# Fitting a nanobody to a STAS domain

This site on a STAS domain-containing protein from Pseudomonadota poses a mixed chemical problem. An acidic side chain sits near an aromatic ring on a strand, beside a helical surface rich in polar groups. A binder must cover greasy surface while replacing the hydrogen bonds those groups make with water. All structures and binding effects here are inferred by computation, not observed.

Target sequence: MIYLDCSGVHFGSQLDEKHLFEWAMEISGVLRWEQDTLVVRTNLSQASLRDLLALFSRYQIPMAQLSQFRTSKNEDWFAAPKTYWYNRVFGKPAR

Starting nanobody: DVQLQASGGGSVQAGGSLRLSCVASQNISSFNVVGWYRQVPGSQRERVALITGPAILYAGSVEGRFTISRDNAKNSIYLQMNNLKPEDSAVYYCRALGEGNYWGQGTQVTVSS

Numbering runs sequentially along each chain, without an antibody scheme. Every change is made in the binder, on the best design so far, called the baseline.

Initially, the binder's framework Tyr37 and Arg47 and its CDR3 Arg95 surround the target's Asp5. CDR3 also runs along the target's Tyr3, while CDR1 and CDR2 face the helical stretch from Ala64 to Gln68.

## CDR2 and CDR3

The first design puts asparagine in place of Gly53 in CDR2 and aspartate in place of Glu99 in CDR3. Gly53 only grazes the target's Ser67, and Glu99 its Met1, Ile2 and Tyr3. The pair is predicted to destabilize binding, so the baseline stays. Asn53 gains a hydrogen bond to Ser67 through its backbone and Asp99 remains peripheral, while binder Thr52 loses its bond to the target's Gln65 backbone. These contacts do not clearly explain the decline.

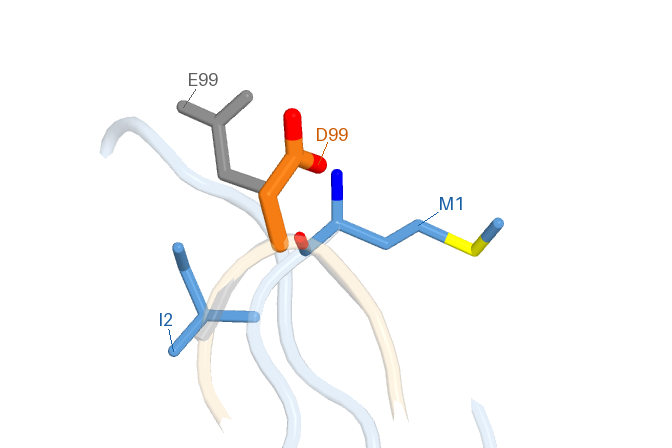
Aspartate in place of Glu99 near target Met1 and Ile2, with the old side chain gray, the new one orange and target residues blue. Throughout, dashed lines are the polar contacts of just the one model drawn; the description keeps to bonds found in a majority of the models.

Next come arginine in place of Pro54, which rests on the target's Phe90, and threonine in place of Leu97, which covers its Tyr3, Leu4 and Asp5. The modelled binder appears to underperform the baseline badly, and cannot be placed reliably on the target. Both changes make a nonpolar contact more polar, and the short threonine may leave the strand poorly covered.

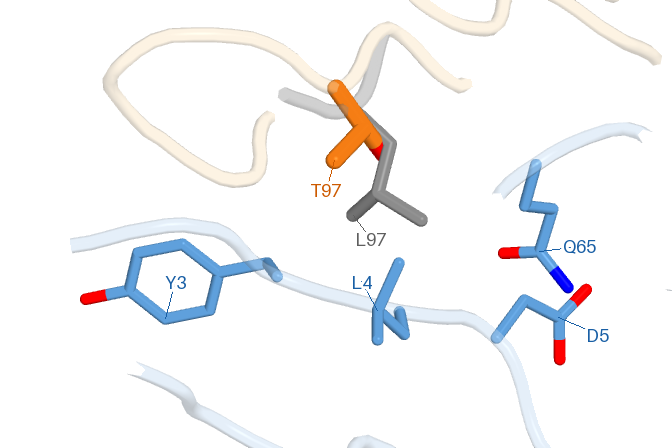
Threonine in place of Leu97, overlaid on the baseline pose near target Tyr3, Leu4, Asp5 and Gln65.

Another design has phenylalanine in place of Leu57, which lies against the target's Pro62, and leucine in place of Gly100, which brushes its Tyr3. The variant is expected to be much less able to bind, and its position is uncertain. Added bulk could crowd Pro62 or restrict the bending of CDR3.

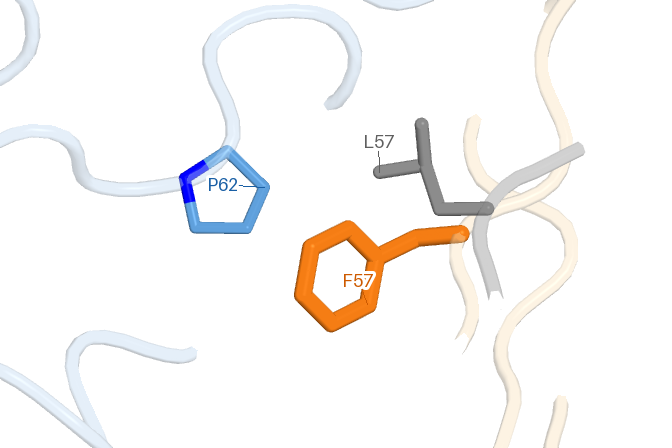
Phenylalanine in place of Leu57 beside target Pro62.

Alanine in place of Thr52 comes with glutamate in place of Gly98. Thr52 contacts the target's Ala64 and Gln65 and hydrogen-bonds to the Gln65 backbone, while Gly98 bonds backbone to backbone with its Tyr3. The predicted association is far weaker than the baseline's, with no dependable arrangement. Alanine offers less surface and no hydroxyl. Glycine allows backbone angles that other residues resist, so replacing it may disturb the pairing with Tyr3.

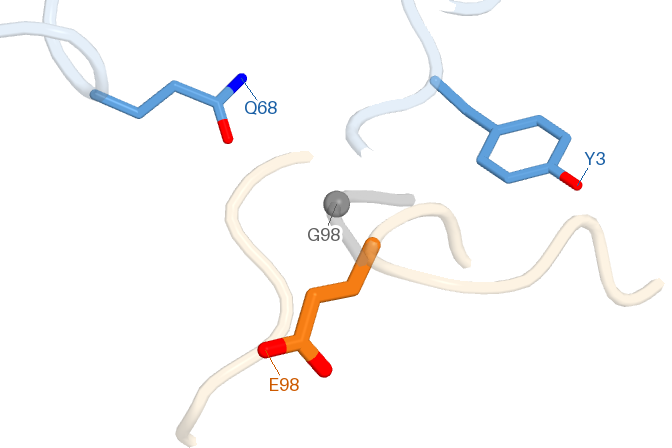
Glutamate in place of Gly98 near target Tyr3 and Gln68.

Within CDR2, asparagine in place of Thr52 joins isoleucine in place of Pro54, altering the contacts with the target's Ala64, Gln65 and Phe90. Computed affinity stands far below the baseline's, and the docking is unresolved. Asparagine stays polar and isoleucine nonpolar, but losing threonine's branch and proline's ring may reshape the loop.

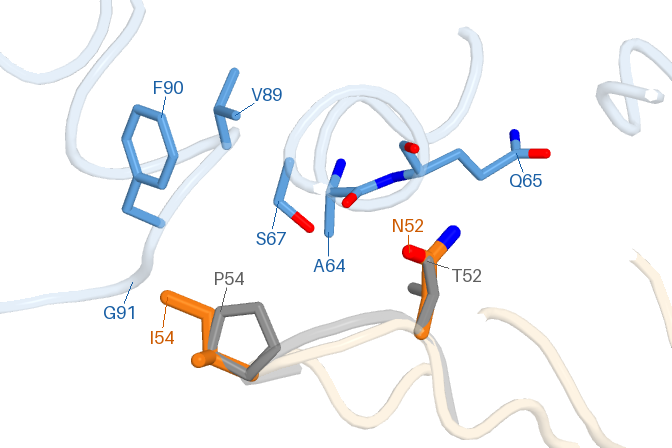
Asparagine in place of Thr52 and isoleucine in place of Pro54, overlaid on the baseline pose near target Ala64, Gln65 and Phe90.

In CDR3, lysine in place of Arg95 accompanies glutamine in place of Leu97. Arg95 forms a salt bridge with the target's Asp5 and a hydrogen bond to its Thr37, and Leu97 covers the strand alongside. The prediction is strongly destabilizing, leaving no trustworthy complex. Lysine keeps the charge but lacks arginine's flat fan of hydrogen-bond donors, so it may not reach both partners. Glutamine also brings polarity to a nonpolar contact.

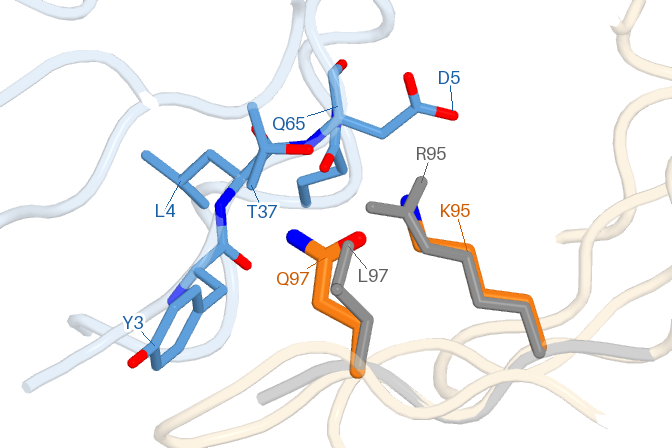
Lysine in place of Arg95 and glutamine in place of Leu97, overlaid on the baseline pose near target Tyr3, Asp5 and Thr37.

Glutamate in place of Gly98 returns, now with tyrosine in place of Glu99. The glycine pairs with the target's Tyr3 backbone, whereas Glu99 only skims the start of that chain. In the model, this binder falls far short of the baseline and finds no convincing position. Both designs carrying Glu98 fare poorly, which casts suspicion on it without isolating it.

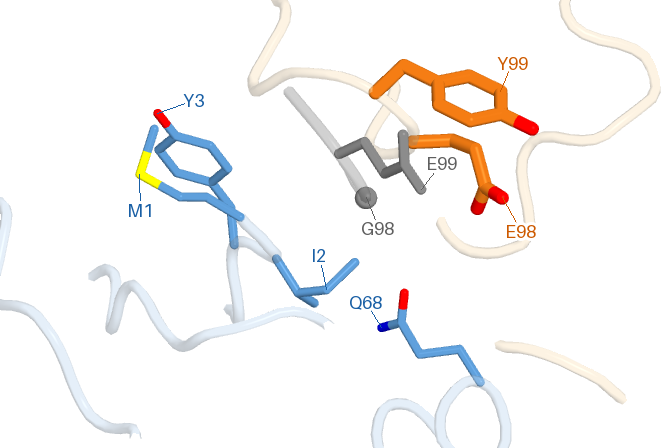
Glutamate in place of Gly98 and tyrosine in place of Glu99, overlaid on the baseline pose near target Met1, Ile2 and Tyr3.

## The helical face and the Tyr3 strand

Threonine in place of Val33, a CDR1 residue touching the target's Gln65, is paired with isoleucine in place of Asn101, a CDR3 residue against its Tyr3. The changes are predicted to leave the binder far less able to bind, with its placement in doubt. Threonine preserves valine's shape, while isoleucine trades an amide for a branched hydrocarbon that may fit poorly beside Tyr3.

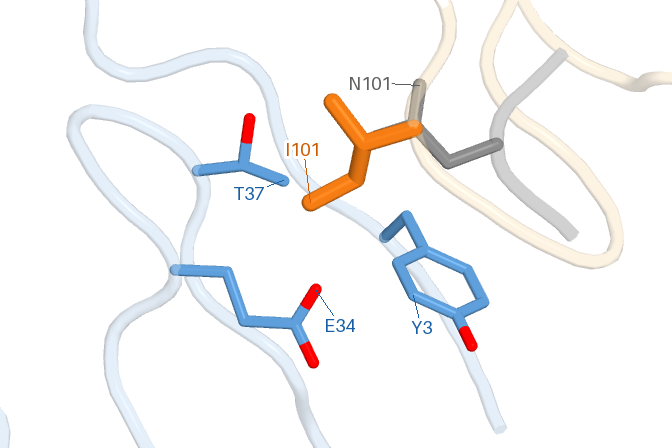
Isoleucine in place of Asn101 near target Tyr3, Glu34 and Thr37.

The next design uses glutamine in place of Asn32, which leans on the target's Gln68, and methionine in place of Gly100, at the fringe of its Tyr3. The modelled interaction is much weaker than the baseline's, and no reliable geometry emerges. The longer amide may be misplaced, or CDR3 may need the freedom of glycine at 100.

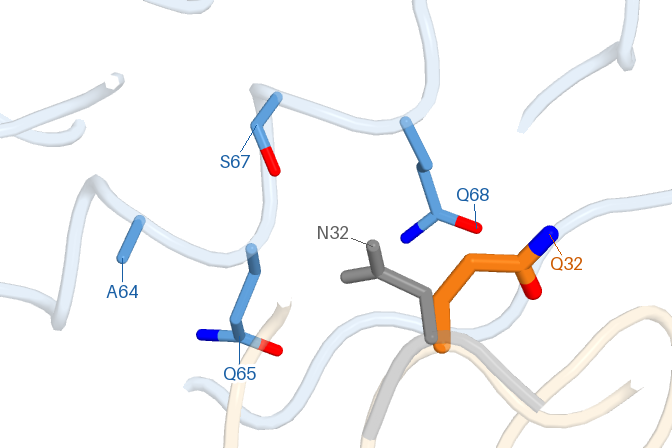
Glutamine in place of Asn32, overlaid on the baseline pose near target Ser67 and Gln68.

Serine in place of Thr52, at the target's Ala64 and Gln65, is combined with glutamate in place of Gly100, near its Tyr3. Expected affinity drops far below the baseline's, and the binding mode is unclear. Serine keeps the hydroxyl, so the missing methyl group or the loss of glycine may be responsible.

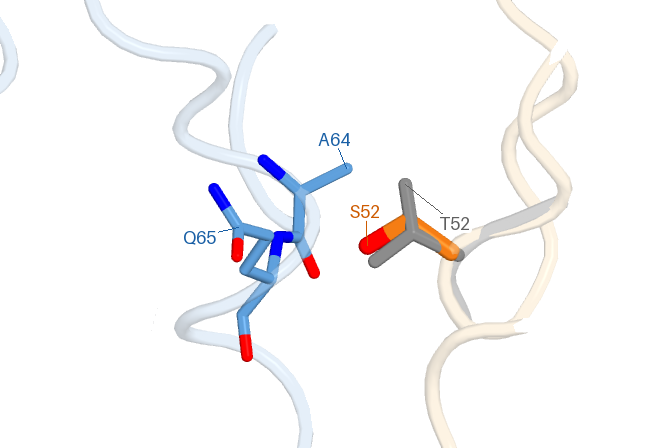
Serine in place of Thr52, overlaid on the baseline pose near target Ala64 and Gln65.

Tyrosine in place of Asn32, facing the target's Gln68, comes with valine in place of Gly98, the backbone partner of its Tyr3. The computed effect is severely destabilizing, with no credible docking. Branched valine restricts the backbone and may upset that pairing, so this result says little about tyrosine alone.

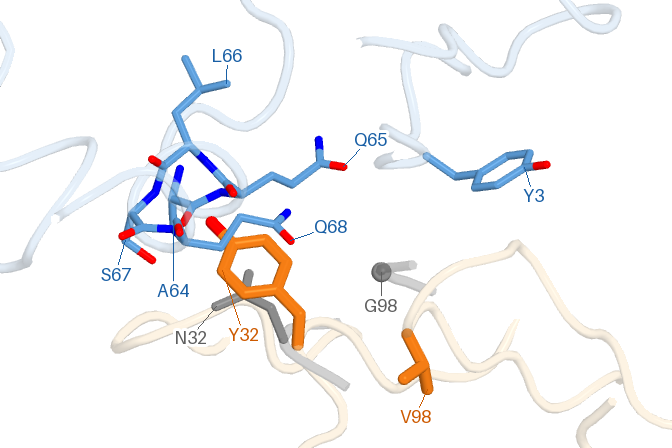
Tyrosine in place of Asn32 and valine in place of Gly98, overlaid on the baseline pose near target Tyr3, Ser67 and Gln68.

Now phenylalanine in place of Leu97 joins glutamine in place of Glu99. The leucine covers the target's Tyr3, Leu4 and Asp5, and the glutamate makes only glancing contact with its first residues. The modelled binder appears to outbind the baseline, and both changes carry forward.

Phe97 lies against the target's Tyr3 and Asp5, while Gln99 brushes its Met1, Ile2 and Gln68. Binder Arg47 now also presses against Asp5, although Thr52 loses its bond to Gln65 and Pro54 leaves Phe90. The ring may cover the strand better, and removing a negative charge may help near an acidic site, but the contributions cannot be separated.

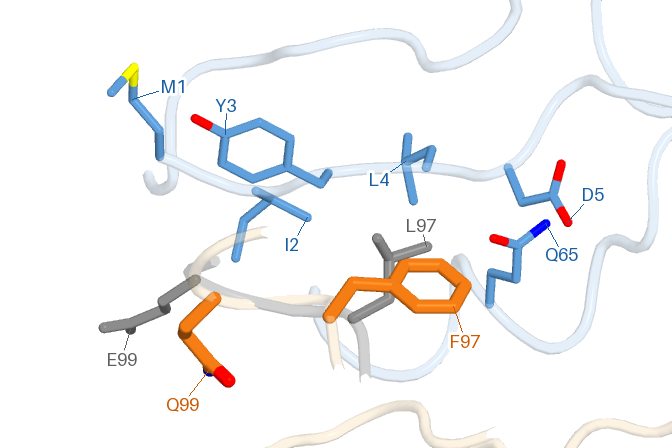
Phenylalanine in place of Leu97 and glutamine in place of Glu99 near target Met1, Ile2, Tyr3 and Asp5.

On this baseline, tyrosine in place of Asn32 is tried with threonine in place of Val33. Asn32 rests on the target's Gln68, which Val33 now only grazes. The variant is predicted to be far better able to bind, and becomes the baseline.

Tyr32 lies across the target's Ser67 and Gln68, hydrogen-bonding to Ser67 and to the Gln68 backbone. Thr33 makes no lasting contact. Tyrosine's broad ring and polar tip plausibly suit this polar helix, though threonine could help indirectly. Each change appeared earlier in a poor design, so the accompanying changes or the updated CDR3 evidently matter.

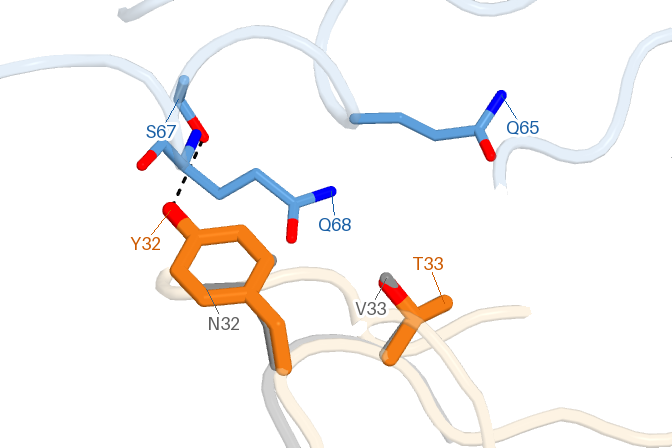
Tyrosine in place of Asn32 and threonine in place of Val33 near target Gln65, Ser67 and Gln68.

## Around Asp5

Phenylalanine in place of Ile56, a CDR2 residue with no persistent target contact, accompanies leucine in place of Arg95, which links the target's Asp5 and Thr37. The predicted hold is far weaker than the baseline's, and the complex is poorly defined. Leucine can supply neither the salt bridge nor the hydrogen bond, making it the likelier cause.

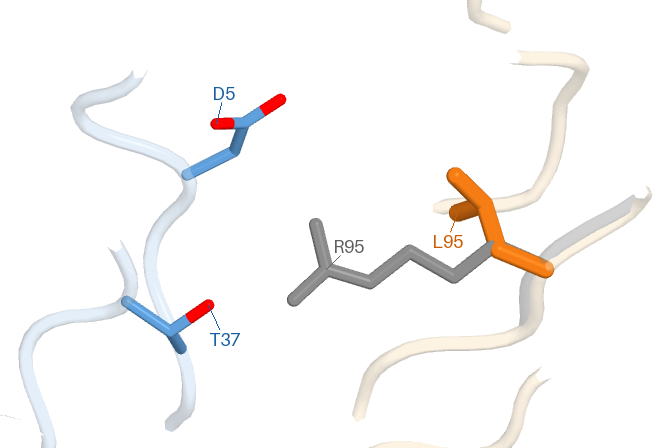
Leucine in place of Arg95, overlaid on the baseline pose near target Asp5 and Thr37.

Lysine in place of Arg95, again at the target's Asp5 and Thr37, is paired with arginine in place of Gly100, which skims its Met1 and Tyr3. Computed affinity lies far below the baseline's, without a dependable placement. Positive charge alone may be insufficient at 95, though losing Gly100 clouds that reading.

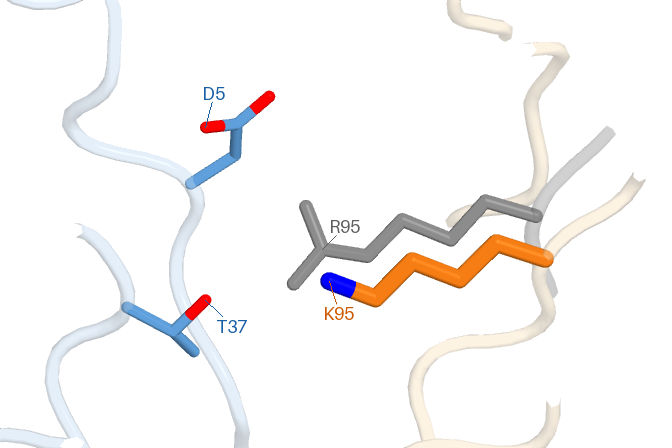
Lysine in place of Arg95 near target Asp5 and Thr37.

Histidine in place of Phe97, which covers the target's Tyr3 and Asp5, comes with serine in place of Gly100, at the edge of its Met1 and Tyr3. The pair is predicted to destabilize binding greatly. His97 touches Tyr3 and hydrogen-bonds to its backbone but gives up Asp5, and Ser100 only brushes Tyr3. The new bond may not repay the lost nonpolar coverage, or serine may strain the loop.

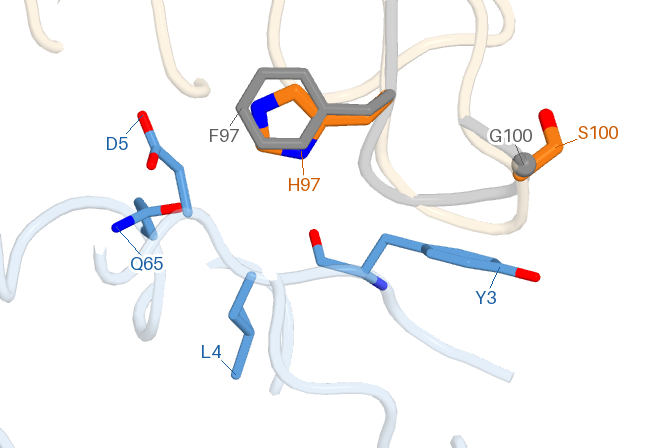
Histidine in place of Phe97 and serine in place of Gly100 near target Tyr3, Leu4, Asp5 and Gln65.

## What the target asks of a binder

The best design carries Tyr32, Thr33, Phe97 and Gln99. It is predicted to bind far better than the starting nanobody, through a confidently modelled interface.

Final sequence: DVQLQASGGGSVQAGGSLRLSCVASQNISSFYTVGWYRQVPGSQRERVALITGPAILYAGSVEGRFTISRDNAKNSIYLQMNNLKPEDSAVYYCRAFGQGNYWGQGTQVTVSS

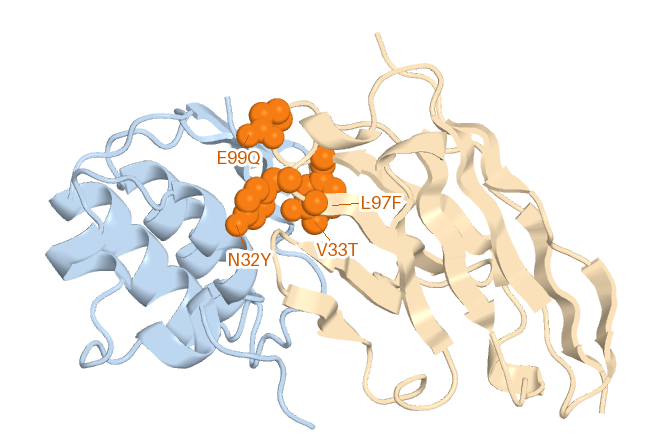
The final complex, with the target pale blue, the binder pale orange and side chains that differ from the start as orange spheres.

The predictions favor surrounding the target's Asp5 with binder Tyr37, Arg47 and Arg95, the arginines also reaching its Ser7 and Thr37, respectively. Along the strand, they favor a nonpolar ring at binder position 97, glycine at 98 for backbone pairing with Tyr3, and neutral amides at 99 and 101 against Ile2 and Tyr3. On the helix, they favor binder Tyr32 across Ser67 and Gln68, and Thr52 against Ala64 and Gln65.

They argue against polar residues at 97 and against replacing binder Arg95, Thr52, Gly98 or Gly100. Because every change came with a partner, these preferences are inferred from combinations, and an extra hydrogen bond alone does not ensure better predicted binding.